This target is UPF0122 protein TR13x_02585 from Bacillota, a member of a family whose name marks it as uncharacterized; the sequence used here may be one domain of it. The binder is a small helical protein of 70 residues.

Target sequence: MFEKAVKMGLLFDFYGKLLSDRQYTIIEMYYIHDLSLSEIGEQLNISRQGVHDILKRAEKRLLNYEEKLGLVEKFLKDKDKIKIILKRLNLIKNDLKLGRLEDINSYVIDIENIALDILDNDQEVK

Starting binder sequence: MSLERAILYLLALERVLRIAREHGVGPEVEAAVRADPGDPYDPVQTAIVVAMELMAEAERRRARRTGRPS

Co-folded model of the target and the binder:
């Protein structure tokens, strides 16, 4: 589970261009530039409540796009898998330096399985 | 952009293309990605925008033909 701000940043990175210009600006000001609702309202000449309402609608639209495409979830899962591959590669390198060979084949098999899973992770049907 | 991030975005692009194919708009999305010449812009963004537009249009067209409320 990621914090809301981190999750919204990723949703914005993938889906921001699907938003209206006003929604895009408000999400960017709030989540990327850390402006308060009041500060955004001052810059855009709308009430704080108007900013809040637009922000909540934009958040909902971003989540709806993620429900259809799942790109943020996939991005995070694939990133975790790549981290595990790198960890296994480091274990191989360290064992080779120490002359330890008994686990190397299992690390290679793990890496192969993870790589294949990344390539096949597109089996989800919604 | 790091190699890790480039790989992750390419994997995301493949997912968008797969979803587009499942919704019958794969060739159109693929063509739009290829037709983005000289644009330093991320092809993942092009695929997302075009796929969502075409899938939404396909859903609206299907709803009208089946008589379901849109």
């Amino acid at each position: 589970m990621f914090e809301k701000a981190v999750k919204m940043g990723l949703l914005f990175d993938f889906y921001g261009k699907l938003l209206s210009d006003r929604q895009y600006t408000i999400i960017e000001m709030y989540y990327i530039h850390d402006l308060s609702l009041s500060e955004i309202g001052e810059q855009l000449n709308i009430s704080r409540q108007g900013v809040h309402d637009i922000l909540k609608r934009a958040e909902k639209r971003l989540l709806n796009y993620e429900e259809k495409l799942g790109l943020v979830e996939k991005f995070l899962k694939d990133k975790d898998k790549i981290k595990i591959i790198l960890k296994r590669l480091n274990l191989i390198k360290n064992d080779l330096k120490l002359g330890r060979l008994e686990d190397i084949n299992s690390y290679v098999i793990d890496i192969e399985n993870i790589a294949l899973d990344i390539l096949d992770n597109d089996q989800e049907v919604k | 952009m790091s190699l890790e991030r480039a790989i992750l975005y390419l994997l995301a692009l493949e997912r968008v293309l797969r979803i587009a194919r499942e919704h019958g708009v794969g060739p159109e999305v693929e063509a739009a990605v290829r037709a983005d010449p000289g644009d330093p812009y991320d092809p993942v963004q092009t695929a997302i925008v075009v796929a969502m537009e075409l899938m939404a249009e396909a859903e609206r067209r299907r709803a009208r033909r089946t008589g379901r409320p849109s």

The site on the target is mostly helical. Its greasy part includes Phe14, Tyr15, Leu18, Tyr65, Leu69, Leu71, Phe75, Ile82 and Ile118. Charged residues surround this: Asp13, Asp78 and Asp122 are acidic, while Lys17, Lys68, Lys74 and Lys79 are basic. The binder meets the site with its helices 1 and 3. Structures and binding outcomes alike are computed, and no experiment has tested them. Each design below is compared with the reference, the best design so far, which at first is the starting binder.

## Design 1: position 41

The mutation is arginine in place of Tyr41, on binder helix 3. In the reference, Tyr41 rests against the target's Lys17. The design is predicted to bind about as well as the reference, which stays in place. Arg41 now sits near Lys17, and two positive charges so close are unlikely to help each other. Elsewhere, binder Tyr9 gains a hydrogen bond to target Asp13, while binder Gln45 loses one to the backbone of Phe14.

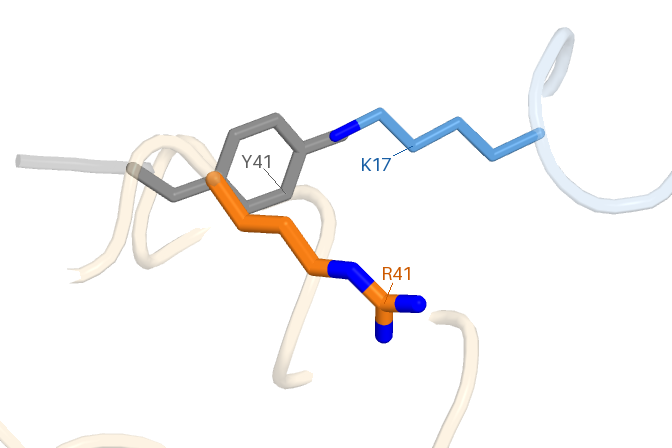
Arginine in place of binder Tyr41, near target Lys17; the old side chain is gray, the new one orange and the target's residues blue. These views use one predicted model apiece and draw its polar contacts as dashes; the description keeps to bonds found in a majority of the models.

## Design 2: positions 7 and 52

Two mutations come together: leucine in place of Ile7 on helix 1, and asparagine in place of Met52 on helix 3. Ile7 only grazes the target's Ile82, whereas Met52 lies against Leu18, Tyr65, Lys68 and Leu69. The design is predicted to bind far worse, and the reference is kept. The model no longer places the binder reliably, so no new contacts can be read. Polar asparagine probably suits this greasy pocket poorly, though the pair leaves the blame unassigned.

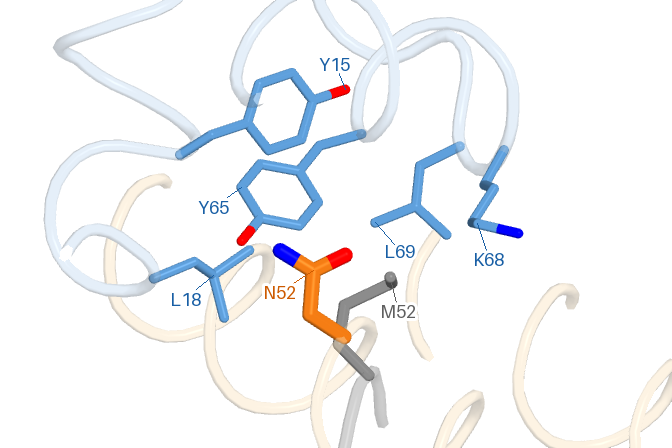
Asparagine in place of binder Met52, laid onto the earlier design's pose, with target Tyr15, Leu18, Tyr65, Lys68 and Leu69.

## Design 3: position 52 again

The mutation is isoleucine in place of Met52, the residue set among target Leu18, Tyr65, Lys68 and Leu69. No real change is predicted in binding, and the reference stands. Ile52 touches the same four residues, although the neighboring binder residue Ile48 loses its contact with Leu18. One nonpolar side chain seems able to stand in for another here.

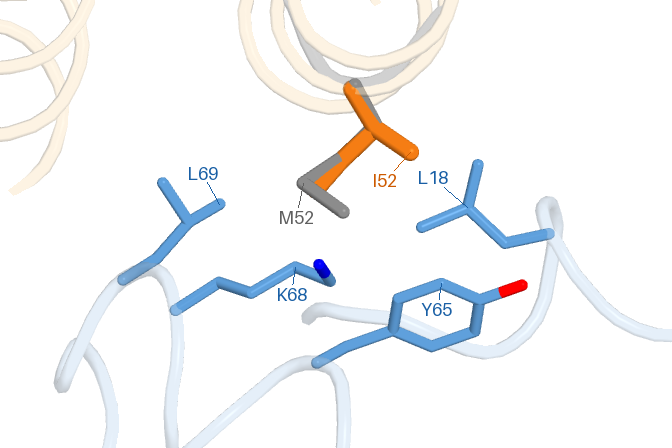
Isoleucine in place of binder Met52, with target Leu18, Tyr65, Lys68 and Leu69.

## Design 4: lysine at position 41

The mutation is lysine in place of Tyr41, whose reference contact is target Lys17. The design is predicted to bind about as well as the reference, which does not change. Lys41 turns to Asp13 and forms a salt bridge, a pairing of opposite charges. Gln45 again loses its hydrogen bond to the backbone of Phe14, which may offset that gain.

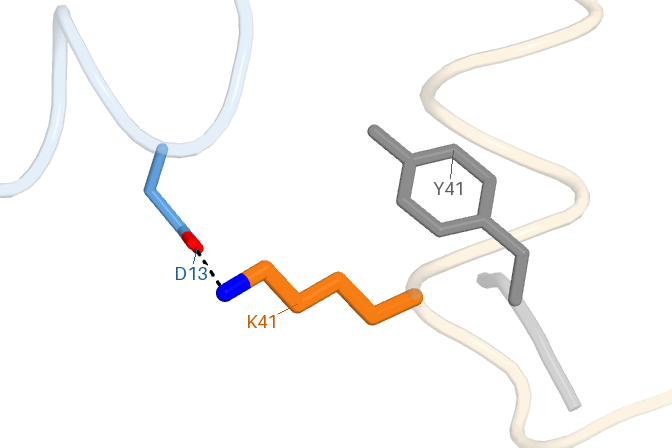
Lysine in place of binder Tyr41, with the old binder laid onto the new pose, and target Asp13.

## Design 5: position 16

The mutation is glycine in place of Val16, on binder helix 1. Val16 rests against the target's Leu71. The design is predicted to bind far worse, so the reference remains. Its modelled position on the target is not reliable enough to describe contacts. Glycine has no side chain to offer Leu71, and losing that nonpolar contact is a likely part of the cost.

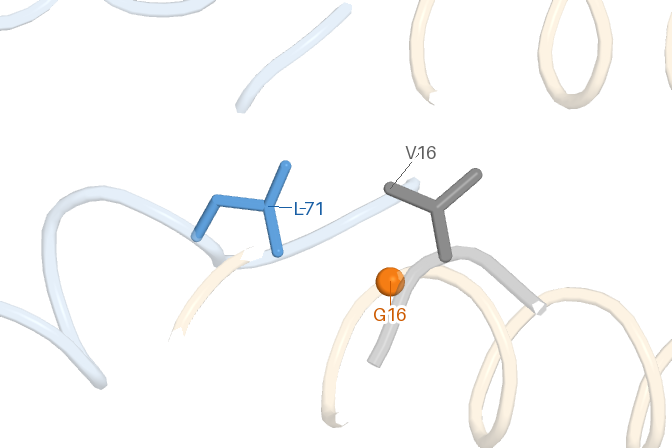
Glycine in place of binder Val16, with target Leu71.

## Design 6: positions 44 and 52

Two mutations are made on helix 3: leucine in place of Val44, which touches target Phe14, and isoleucine in place of Met52, which touches Leu18, Tyr65, Lys68 and Leu69. The design is predicted to bind better and becomes the new reference, carrying both mutations. Both new side chains keep the contacts of the old ones, while binder Ala12 loses Phe14 and Ile48 loses Leu18. The contacts therefore don't explain the gain. Isoleucine alone changed little in Design 3, so either Leu44 or the combination may matter.

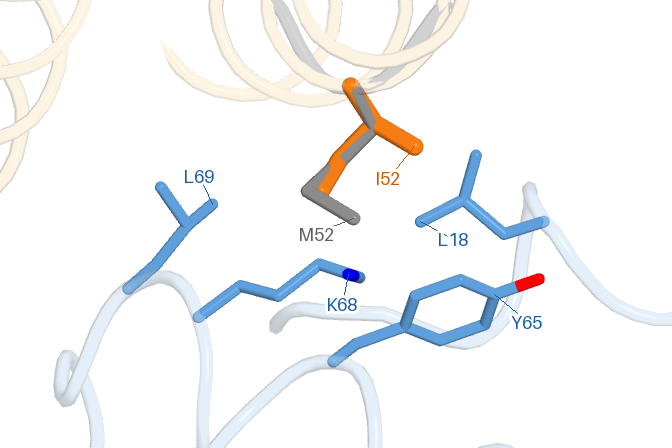
Isoleucine in place of binder Met52, with target Leu18, Tyr65, Lys68 and Leu69.

## Design 7: positions 5 and 8

Leucine replaces Arg5 and phenylalanine replaces Leu8, both on helix 1. Arg5 has only a marginal contact with target Phe75; Leu8 sits against Phe75, Asp78, Lys79 and Ile82. This pair is predicted to bind worse than the reference, which is retained. Leu5 has no steady contact, Phe8 keeps all those of Leu8, and binder Leu11 loses Asp78. Phenylalanine's greater size may disturb the neighboring fit, but the two mutations can't be separated.

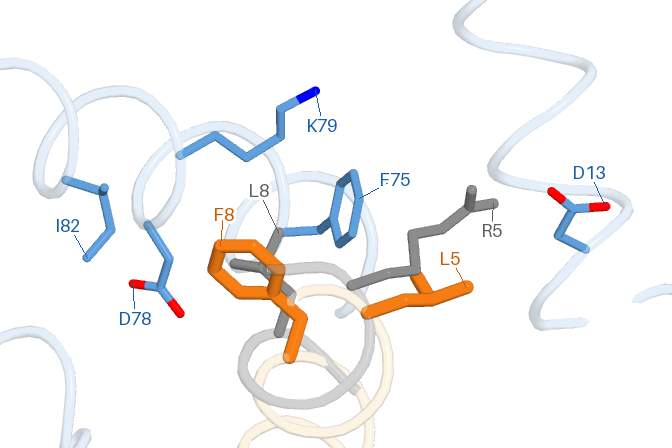
Phenylalanine in place of binder Leu8 and leucine in place of Arg5, with target Asp13, Phe75, Asp78, Lys79 and Ile82.

## Design 8: positions 9 and 12

Valine replaces Tyr9 and tryptophan replaces Ala12, again on helix 1. Tyr9 hydrogen-bonds to target Asp13 and lies against Phe14 and Phe75; Ala12 makes only slight contact with Phe14, Leu71 and Lys74. The design is predicted to bind far worse, leaving the reference unchanged. Trp12 contacts Phe14, Leu71, Lys74 and Phe75, but Val9 holds nothing steadily. Valine can't supply tyrosine's hydrogen bond, a plausible share of the loss, though bulky Trp12 may also contribute.

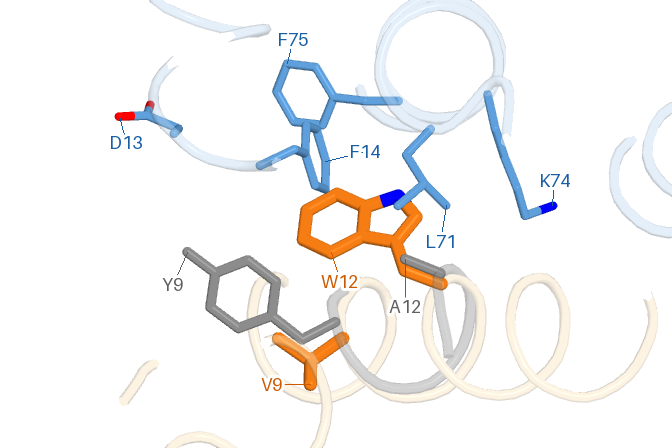
Tryptophan in place of binder Ala12 and valine in place of Tyr9, with target Asp13, Phe14, Leu71, Lys74 and Phe75.

## Design 9: leucine at position 12

The mutation is leucine in place of Ala12, which lightly meets target Phe14, Leu71 and Lys74. The design is predicted to bind about as well as the reference, and nothing is carried forward. Leu12 makes fuller contact with those three residues and adds Phe75. This larger nonpolar side chain appears to be tolerated, but its extra contacts bring no visible benefit.

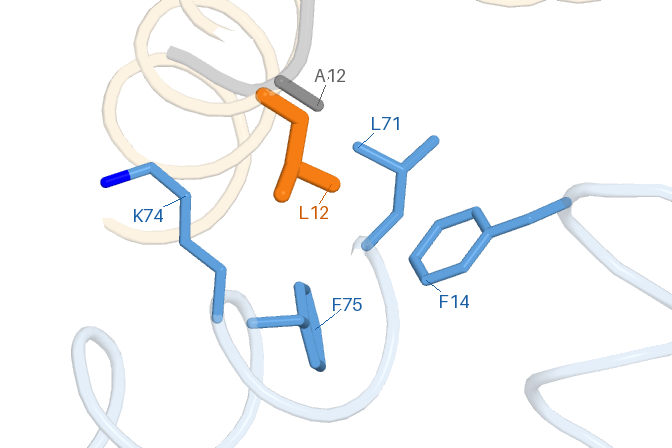
Leucine in place of binder Ala12, with target Phe14, Leu71, Lys74 and Phe75.

## Design 10: position 43

The mutation is lysine in place of Pro43, on helix 3. Pro43 has no steady contact with the target. The design is predicted to bind better, and it becomes the new reference with Lys43 added. Lys43 doesn't touch the target steadily either, and binder Ile52 loses its contact with Lys68. Nothing in the contacts accounts for the improvement.

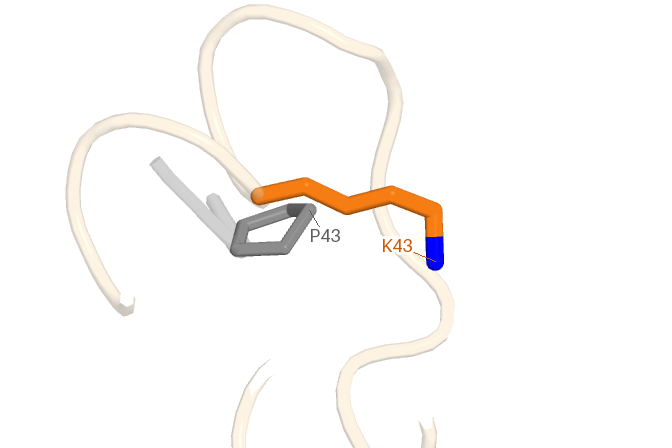
Lysine in place of binder Pro43, with no target residue close enough to be drawn.

## Design 11: tyrosine at position 8

The mutation is tyrosine in place of Leu8, which lies against target Phe75, Asp78 and Lys79. The design is predicted to bind worse, and the reference holds. Tyr8 touches Phe75, Lys79 and Ile82 and hydrogen-bonds to the backbone of Lys79. Meanwhile Arg5 loses Phe75 and Leu11 loses Asp78. The larger aromatic side chain may cost more in its surroundings than its hydrogen bond returns.

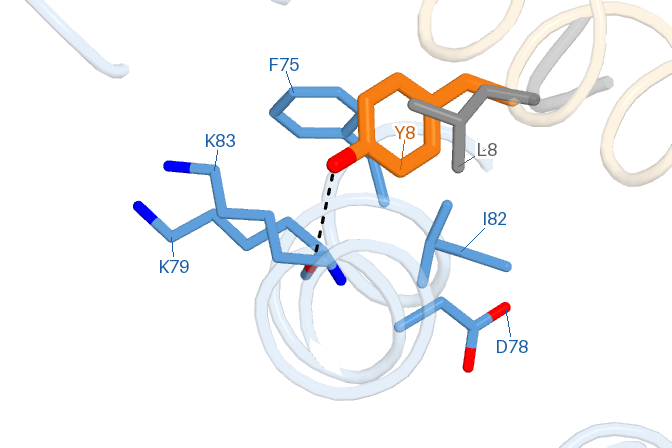
Tyrosine in place of binder Leu8, with target Phe75, Asp78, Lys79, Ile82 and Lys83.

## Design 12: positions 16 and 18

Tyrosine replaces both Val16 and Arg18 on helix 1. Val16 rests on target Leu71; Arg18 forms a salt bridge with Asp122 and also hydrogen-bonds to its backbone. The design is predicted to bind far worse, and the reference is kept. Tyr16 reaches Leu69 and Leu71, while Tyr18 merely brushes Gln123. Tyrosine has no positive charge to answer Asp122, a probable factor, but the larger side chain at position 16 could be equally to blame.

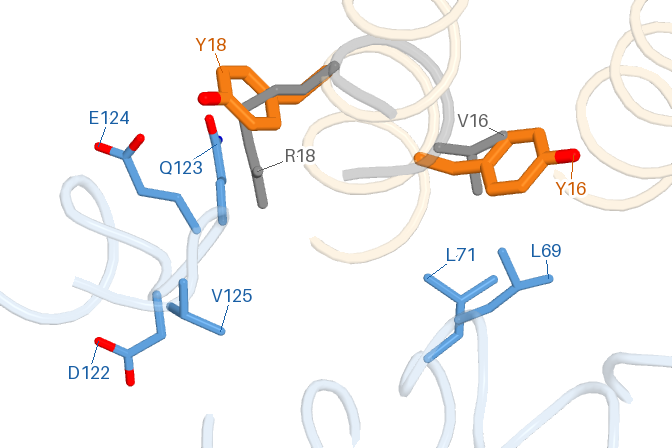
Tyrosine in place of binder Arg18 and Val16, with target Leu69, Leu71, Asp122, Gln123, Glu124 and Val125.

## Design 13: serine at position 44

The mutation is serine in place of Leu44, which touches target Phe14. Binding is predicted to be about the same, and the reference does not move. Ser44 has no steady contact, though binder Ala12 regains Phe14. That nearby contact may compensate for the small polar side chain, and the result casts doubt on how much Leu44 itself contributes.

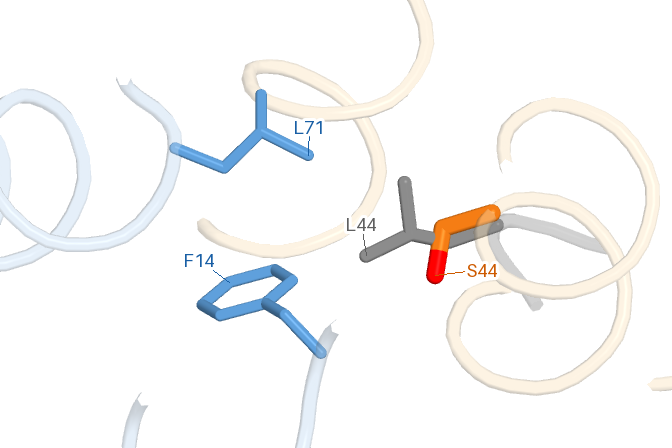
Serine in place of binder Leu44, with target Phe14 and Leu71.

## Design 14: positions 5 and 52

Glutamate replaces Arg5, which rests on target Phe75, and methionine replaces Ile52, which touches Leu18, Tyr65 and Leu69. The design is predicted to bind about as well as the reference, which stays. Glu5 makes no steady contact. Met52 keeps its greasy neighbors and regains Lys68, but Ile48 loses Tyr15 and Leu69. Methionine and isoleucine again look interchangeable, as both are nonpolar, although the paired mutation could mask a small effect.

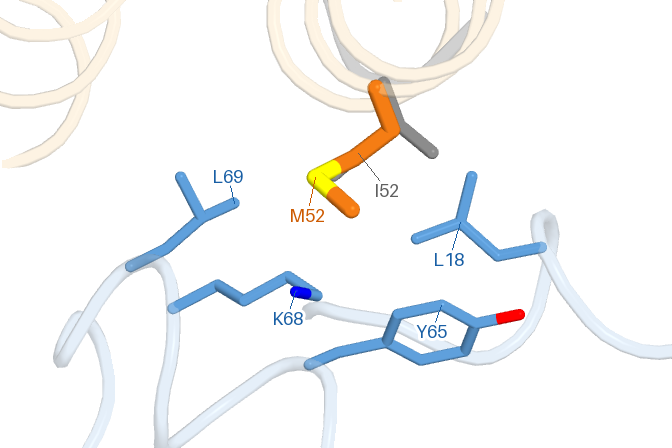
Methionine in place of binder Ile52, with target Leu18, Tyr65, Lys68 and Leu69.

## Design 15: aspartate at 8, tyrosine at 12

Aspartate replaces Leu8, which lies against target Phe75, Asp78 and Lys79, and tyrosine replaces Ala12, which lightly meets Phe14, Leu71 and Lys74. The design is predicted to bind far worse, so the reference persists. Asp8 loses steady contact altogether, while Tyr12 gathers Phe14, Leu71, Lys74 and Phe75. A negative charge near Asp78 and greasy Phe75 is a likely liability, though Tyr12 can't be cleared.

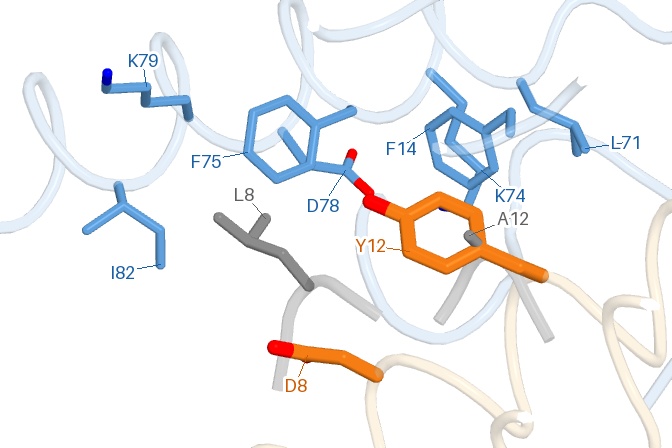
Tyrosine in place of binder Ala12 and aspartate in place of Leu8, with target Phe14, Leu71, Lys74, Phe75, Asp78, Lys79 and Ile82.

## Design 16: lysine at position 18

The mutation is lysine in place of Arg18, the salt-bridge partner of target Asp122. The design is predicted to bind about as well as the reference, which is unchanged. Lys18 still touches Asp122, but the salt bridge and the hydrogen bond to its backbone are gone. Keeping a positive charge near Asp122 may be enough.

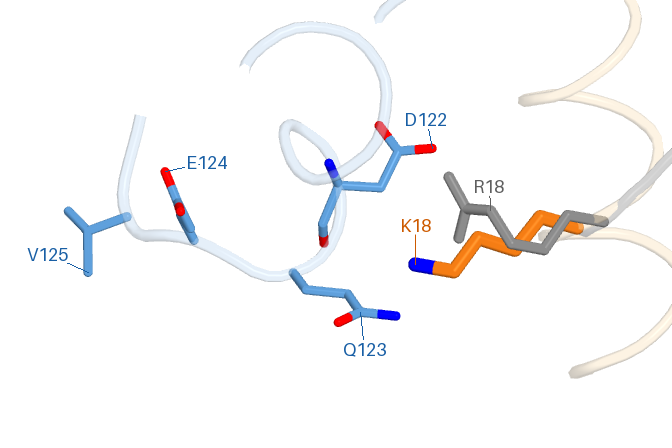
Lysine in place of binder Arg18, with target Asp122, Gln123, Glu124 and Val125.

## Design 17: position 11

The mutation is tryptophan in place of Leu11, on helix 1, which touches target Asp78 and Ile118. The design is predicted to bind worse, and the reference is not replaced. Trp11 keeps both contacts and adds Ile82, while binder Ile7 loses Ile82. The much larger side chain seems to displace a neighbor rather than add to the whole.

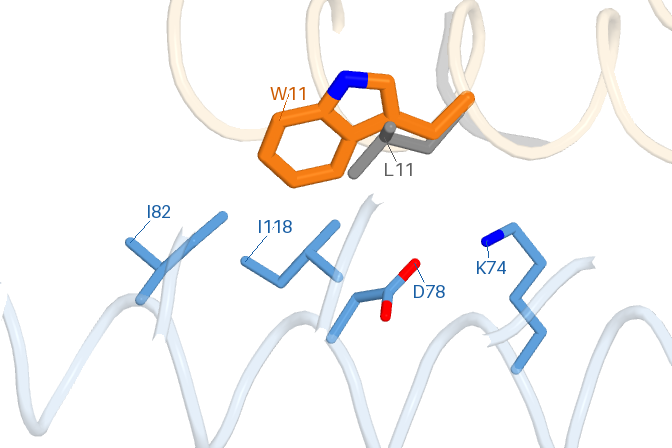
Tryptophan in place of binder Leu11, with target Lys74, Asp78, Ile82 and Ile118.

## The best design and what the target wants

The best design is the one from Design 10. It carries leucine at 44, isoleucine at 52 and lysine at 43, and is predicted to bind far better than the starting binder.

Final binder sequence: MSLERAILYLLALERVLRIAREHGVGPEVEAAVRADPGDPYDKLQTAIVVAIELMAEAERRRARRTGRPS

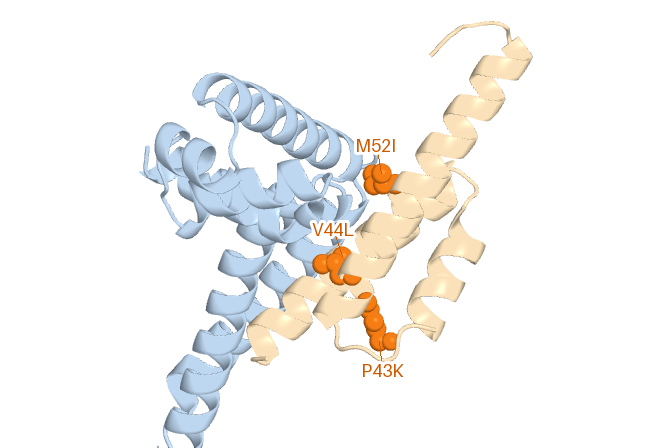
The whole final complex, target pale blue and binder pale orange, with the side chains that differ from the start as orange spheres.

The predictions favor a binder that lays nonpolar side chains along the greasy part of the site. On helix 1, leucine suits positions 8 and 11: tyrosine at 8 and tryptophan at 11 each do worse alone, and phenylalanine or aspartate at 8 appears only in weaker pairs. Position 16 favors valine over glycine, while tyrosine there is clouded by its partner mutation. On helix 3, position 52 accepts methionine or isoleucine against target Leu18, Tyr65 and Leu69; asparagine looks unwise, though it was never tried alone.

Polar contacts frame this core. Position 18 favors a positive charge near target Asp122, from arginine or lysine. Tyr9 is worth keeping near Asp13 and Phe75, with the caution that its only replacement came alongside Trp12. Arg15, Ile19, Gln45, Ile48 and Val49 also line the modelled interface, but no mutation probes them.

Other positions are more forgiving. Position 41 takes tyrosine, arginine or lysine, and position 12 takes alanine or leucine, with larger aromatics there unresolved. Position 44 tolerates serine in the later reference, and position 5 shows no clear need for arginine. Lys43 is favored without a visible reason. Above all, the predictions caution against counting contacts: several larger side chains touch more of the target without improving predicted binding.